The binder covers a patch of bacterial acylphosphatase where a glycine-rich loop runs into a helix, bordered by neighbouring strands and the end of the chain.

The target's sequence: MDGMSWSDSSDKNDALHLIVSGRVQGVGFRAWAAREADRLGIKGLVRNLPDGSVEIVAEGAPELLERFCERLEAGNGYSRTDQLQKKRVSPQGFTRFSITY

The starting minibinder, 92 residues long: NMTEKEFEEKYNILENLLAKEGTEGYKRALKTLRKLHKALKKFKKGKISKKEFKKYMDKFVKDVEAIKGITFKELYYVDMFMSYMENEYRKQ

The binder's fourth helix lies across this patch, reaching from the target's Trp32 and Arg35, over its Gly26–Gly28 loop and Arg30, to its Asn48 and Pro50. All structures and binding effects here are computed, not measured. Each candidate is built from the best design so far, the incumbent, and compared with it.

## L75F/Y76M

Is the effect of L75F/Y76M on affinity enhancing, neutral or detrimental? Strongly enhancing, by prediction, and this candidate becomes the incumbent.

The binder's Leu75 only grazes target Ala31, whereas the larger Phe75 settles against the target's Ala31, Ala34 and Ile99. Next door, replacing tyrosine with methionine keeps contact with target Gly28 and trades Val27 for Ala31. Binder Asp79 also gains contact with the target's Arg30 and Ala31. Better filling of a nonpolar patch is a plausible explanation, though neither change can be credited alone.

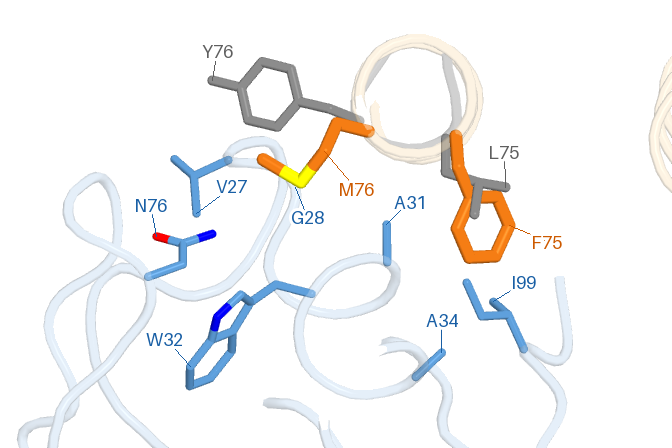
L75F/Y76M near the target's Gly28, Ala31, Ala34 and Ile99, with old side chains gray, new ones orange and target residues blue. Dashes in these pictures mark polar contacts in a single prediction; the text counts only contacts that most of the models share.

## M80Q/R90N

Does M80Q/R90N favour binding or disfavour it? It heavily disfavours predicted binding.

Binder Met80 rests on the target's Gly26 and Val27, a loop that the more polar glutamine only skims. Shortening binder Arg90 to asparagine gives up target Pro50, and binder Ser83 loses its hydrogen bond to the backbone of target Gly26. Either change could be responsible.

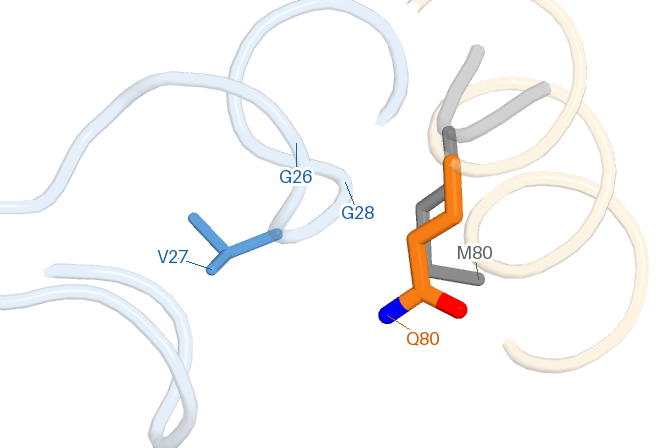
M80Q beside the target's Gly26, Val27 and Gly28.

## M80Q/R90W

Would one expect M80Q/R90W to bind less well than the incumbent? Yes, weaker binding is expected.

Binder Gln80 touches target Gly26 but loses Val27, while binder Trp90 spreads across the target's Asn48, Leu49 and Pro50. The setback is smaller than with M80Q/R90N, suggesting that a broad ring suits position 90 better than a short amide.

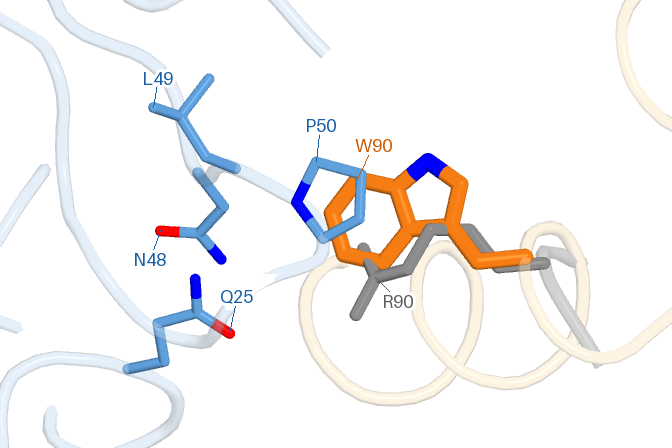
R90W beside the target's Asn48, Leu49 and Pro50.

## M80S

If M80S goes into the binder, is the complex more or less stable? Much less stable, as modelled.

Serine makes a hydrogen bond to the backbone of target Gly26 but gives up methionine's packing against that residue and Val27. The new bond apparently cannot repay the loss, perhaps because both partners could just as well bond to water.

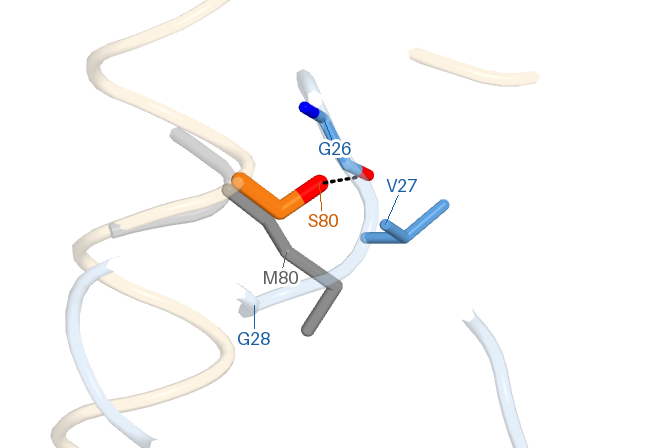
M80S at the target's Gly26–Gly28 loop.

## F72L/D79Y

Does F72L/D79Y enhance affinity, leave it alone or harm it? It does severe harm to predicted affinity.

In the incumbent, Phe72 lies against the target's Ala31, Trp32 and Arg35, and binder Asp79 forms a salt bridge with target Arg30. The candidate cannot be placed reliably, so its contacts are unknown. Losing the ring, losing the charge and crowding the target's loop are all possible causes.

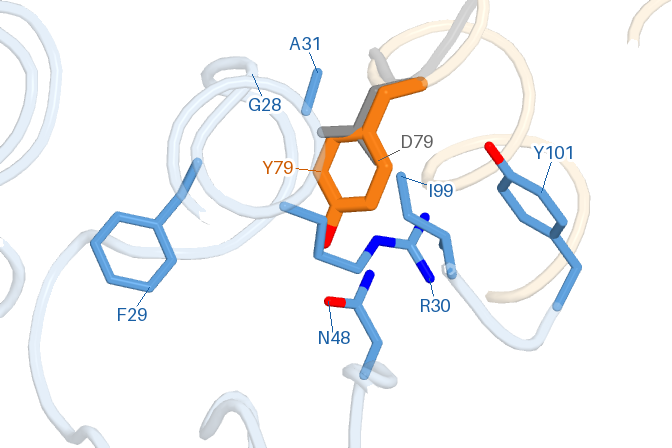
D79Y, overlaid on the incumbent's pose, near the target's Gly28, Arg30 and Ala31.

## F75E/R90N

Is binding favoured or disfavoured by F75E/R90N? Disfavoured, according to the prediction.

Binder Glu75 exchanges the ring's nonpolar contacts for a salt bridge with target Arg35, which also gains a hydrogen bond to the backbone of binder Ile70. Binder Asn90 again falls short of target Pro50. The added polar contacts seem not to cover the combined loss of packing.

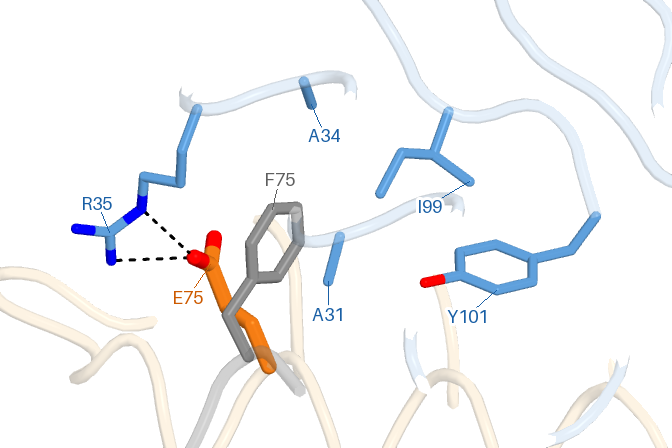
F75E among the target's Ala31, Ala34, Arg35 and Ile99.

## S83D/R90N

Should S83D/R90N bind more weakly than the incumbent? Yes, the computed binding is weaker.

Binder Asp83 preserves serine's hydrogen bonds to the target's Gly26 backbone and Asn48, and adds contact with Gln25. However, the binder's Asp79 and Met80 lose their packing against target Gly28 and Gly26 respectively, and its Asn90 leaves target Pro50. The aspartate's own effect cannot be separated out.

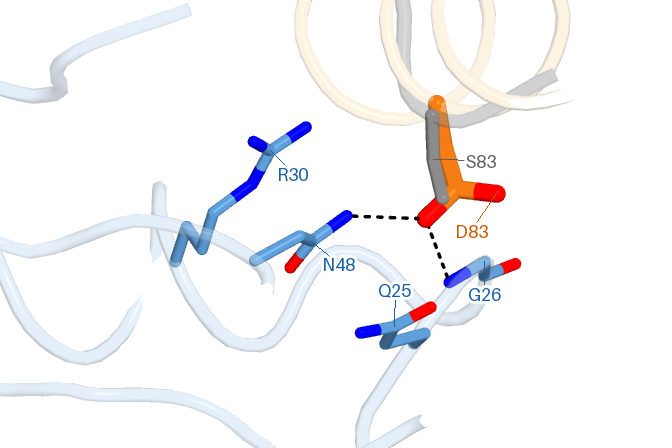
S83D near the target's Gln25, Gly26 and Asn48.

## E86V

Would E86V make the complex more or less stable? Far less stable, the prediction says.

Binder Glu86 forms a salt bridge with target Arg30, hydrogen-bonds to target Asn48 and leans on target Tyr101. Valine is short and uncharged, and no dependable binding arrangement emerges with it. This suggests that the glutamate's polar network helps anchor the helix.

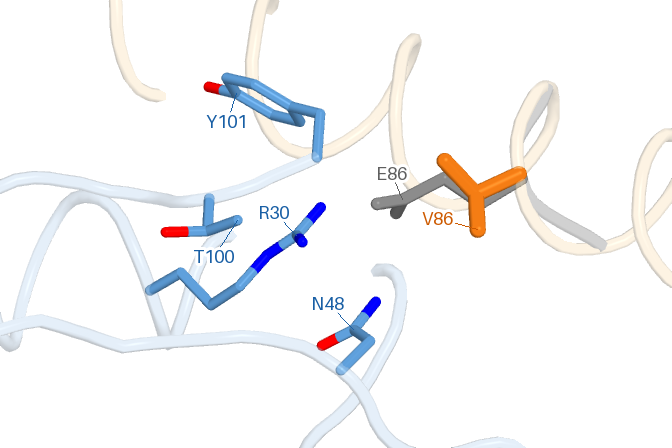
E86V, overlaid on the incumbent's pose, near the target's Arg30, Asn48 and Tyr101.

## M80L/N87G

Is M80L/N87G helpful, neutral or detrimental to affinity? It is predicted to be highly detrimental.

Binder Leu80 retains the target's Gly26 and Val27. Only binder Asn87's faint touch on target Gln25 and binder Asp79's contact with target Gly28 disappear, which hardly explains so large a drop. Glycine may loosen the helix, or branched leucine may fit less well than methionine.

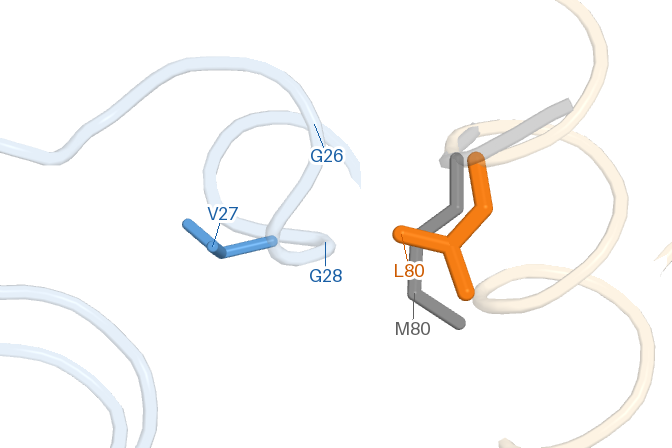
M80L next to the target's Gly26, Val27 and Gly28.

## F75L/Y89L

Does F75L/Y89L favour binding or disfavour it? Neither, it seems: predicted binding is about level, and the incumbent stays.

Returning binder position 75 to leucine loses the target's Ala34 and Ile99, while binder position 89 has no lasting target contact either way. This hints that Y76M matters more to the earlier gain than the contacts imply, although Y89L could be masking a loss.

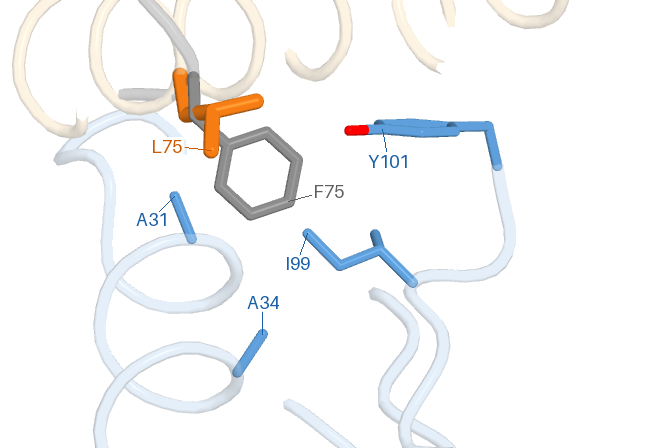
F75L facing the target's Ala31, Ala34 and Ile99.

## S83Q

Would one anticipate poorer binding from S83Q than from the incumbent? Yes, far poorer binding is anticipated.

The binder's small Ser83 links the target's Gly26 backbone and Asn48 through hydrogen bonds. Glutamine can make such bonds too, yet this candidate finds no convincing position on the target. Its side chain is probably too long for the gap.

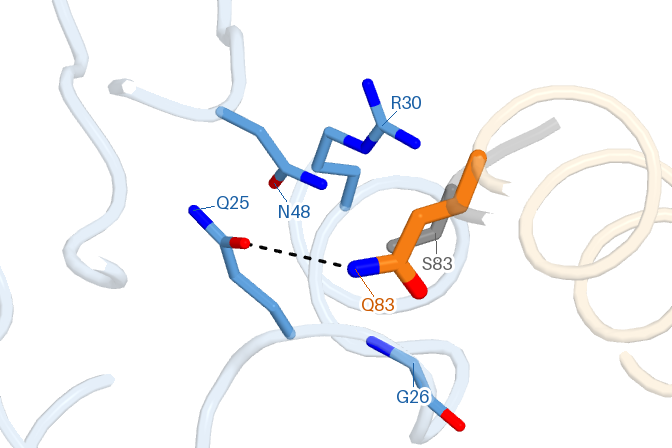
S83Q near the target's Gly26, Arg30 and Asn48.

## F72Y/M80Q

With F72Y/M80Q in the binder, does the complex gain or lose stability? It loses a great deal of modelled stability.

Binder Tyr72 holds the target's Trp32 and Arg35 but lets go of Ala31, while binder Gln80 here keeps target Gly26 and Val27. Both changes put polar groups where nonpolar ones sat, which may be costly even when most contacts survive. Their shares are unresolved.

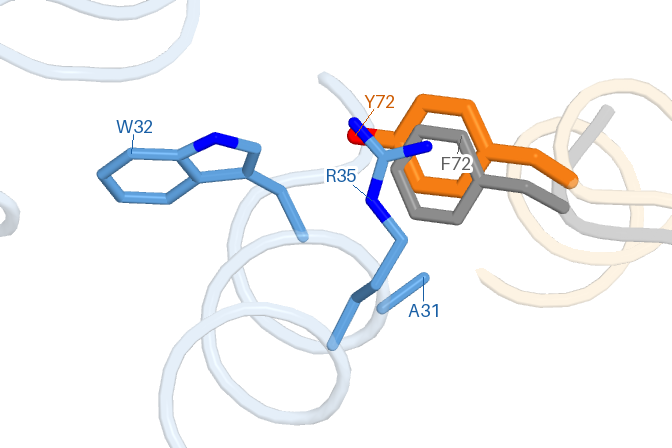
F72Y alongside the target's Ala31, Trp32 and Arg35.

## R90V

How does R90V rate for affinity: enhancing, neutral or detrimental? Sharply detrimental, as computed.

Binder Arg90 reaches target Pro50, whereas valine makes no lasting contact. Reach seems to matter here, and valine's poor fit to helices may add to the cost. By extension, R90N may account for some of the earlier losses.

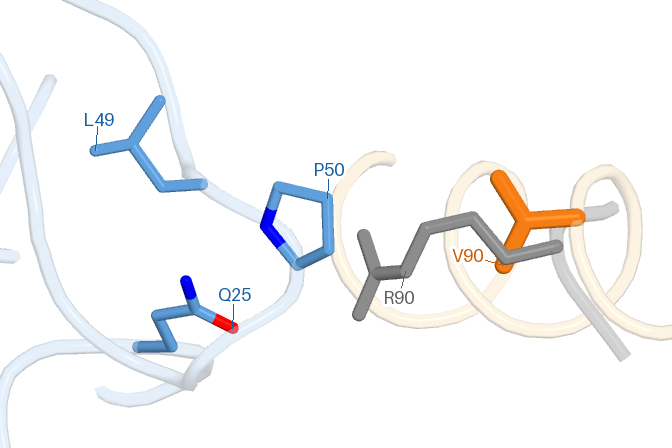
R90V near the target's Gln25, Leu49 and Pro50.

## M2N/M76F

Does M2N/M76F work for binding or against it? Neither, by prediction, so the incumbent stands.

Binder Phe76 keeps target Gly28 and trades target Ala31 for the target's Val27 and Tyr78. Replacing binder Met2 removes only a glancing contact with target Gly26. Position 76 appears to accept either nonpolar side chain, though the changes could offset each other.

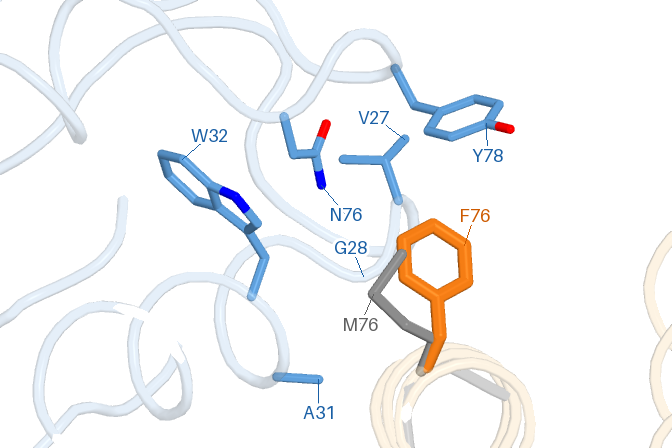
M76F among the target's Val27, Gly28, Ala31 and Tyr78.

## D79R/S83H

Is D79R/S83H likely to bind less well than the incumbent? Yes, much weaker binding is predicted.

The candidate has no trustworthy placement, so only the old contacts offer clues. Arginine puts a positive charge where binder Asp79 pairs with target Arg30, and histidine puts a ring in the space of binder Ser83. Repulsion and crowding are both plausible.

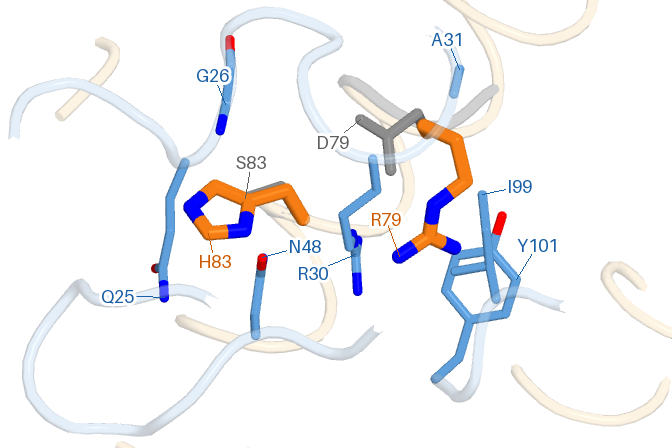
D79R/S83H, overlaid on the incumbent's pose, near the target's Gly26, Arg30 and Asn48.

## V78R/S83W

If the binder takes V78R/S83W, is the complex more or less stable? Far less stable in the calculation.

Binder Val78 only brushes target Tyr101, whereas binder Ser83 bonds to the target's Gly26 and Asn48. The new arrangement is too uncertain to read. Bulk at position 83 is the natural suspect, given S83Q, but the arginine may contribute.

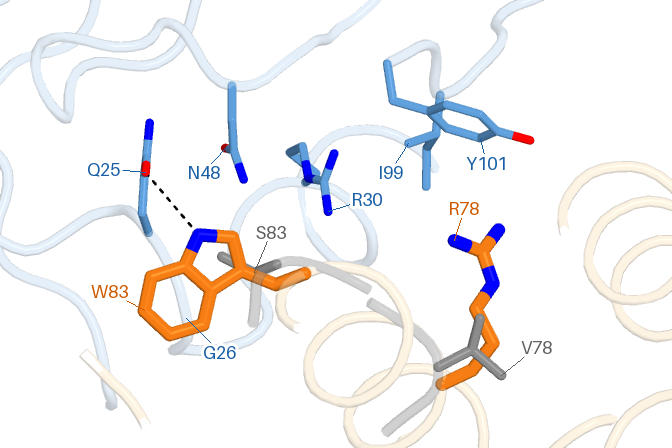
V78R/S83W near the target's Gly26, Asn48, Ile99 and Tyr101.

## D79A

Does D79A raise affinity, preserve it or lower it? It lowers predicted affinity steeply.

Binder Asp79 nestles against the target's Gly28, Arg30 and Ala31 and pairs with the arginine's charge. With alanine, no reliable complex emerges. Since alanine suits helices and is too small to crowd anything, the missing carboxylate is the likely cause.

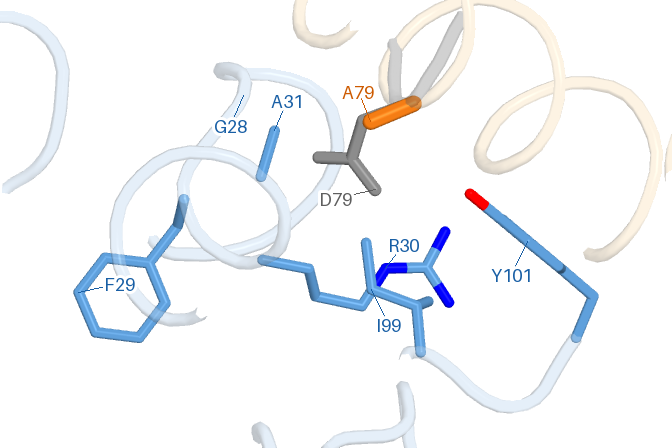
D79A, overlaid on the incumbent's pose, near the target's Gly28, Phe29, Arg30 and Ala31.

## R90W

Does R90W alone favour binding or disfavour it? It favours predicted binding, and this candidate becomes the incumbent.

Where arginine meets only target Pro50, tryptophan covers the target's Asn48, Leu49 and Pro50. Binder Ser83 also gains a hydrogen bond to target Arg30. The broad ring probably buries more surface, and its benefit here points to M80Q as the liability in M80Q/R90W.

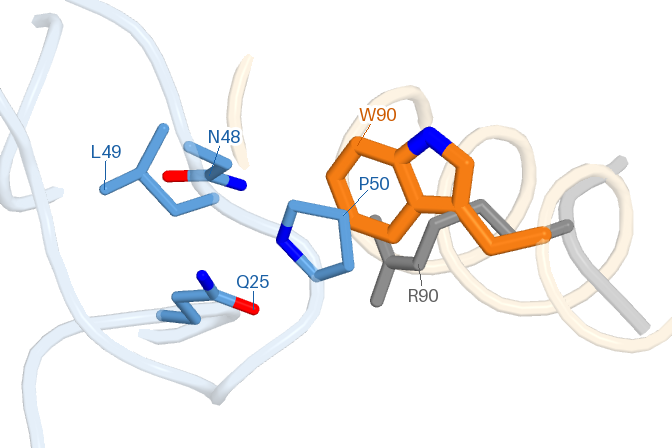
R90W with the target's Gln25, Asn48, Leu49 and Pro50.

## What this target wants

The best design overall carries L75F/Y76M/R90W and is predicted to bind far better than the start, with a confidently modelled interface.

Its sequence: NMTEKEFEEKYNILENLLAKEGTEGYKRALKTLRKLHKALKKFKKGKISKKEFKKYMDKFVKDVEAIKGITFKEFMYVDMFMSYMENEYWKQ

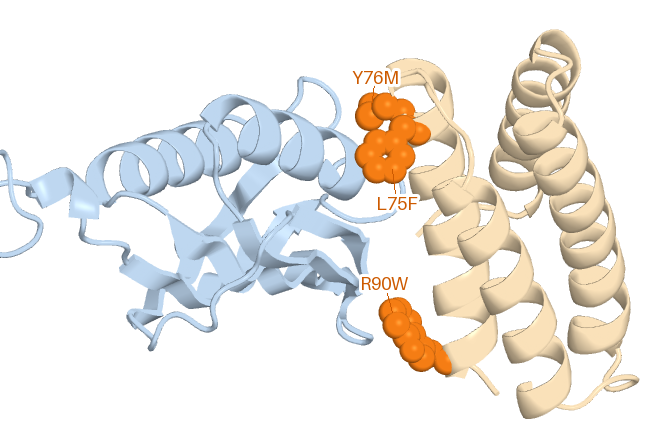
The whole final complex, with the target pale blue, the binder pale orange and side chains that differ from the start as orange spheres.

The predictions favour a precise polar core on one face of the binder's helix. The binder's Asp79 and Glu86 both pair with target Arg30. In the final design, Asp79 also hydrogen-bonds to the backbone of target Phe29 and Arg30, and Glu86 to target Asn48. Between them, binder position 83 is best served by a small serine, bonding to the target's Gly26, Arg30 and Asn48.

Around that core, they favour nonpolar side chains with enough reach: binder Met80 on target Gly26 and Val27, and binder Trp90 across target Asn48 to Pro50. The binder's Phe72, Phe75 and Met76 surround target Ala31, although paired changes suggest that leucine at 75 and phenylalanine at 76 are tolerated. Its Val61 and Met82 rest against target Tyr101 but are untested.

On the same predicted evidence, a binder should avoid losing either acidic anchor, placing a long or bulky side chain at 83, making 80 polar or shortening 90. An extra hydrogen bond or salt bridge is no assurance of a gain when it comes at the cost of packing.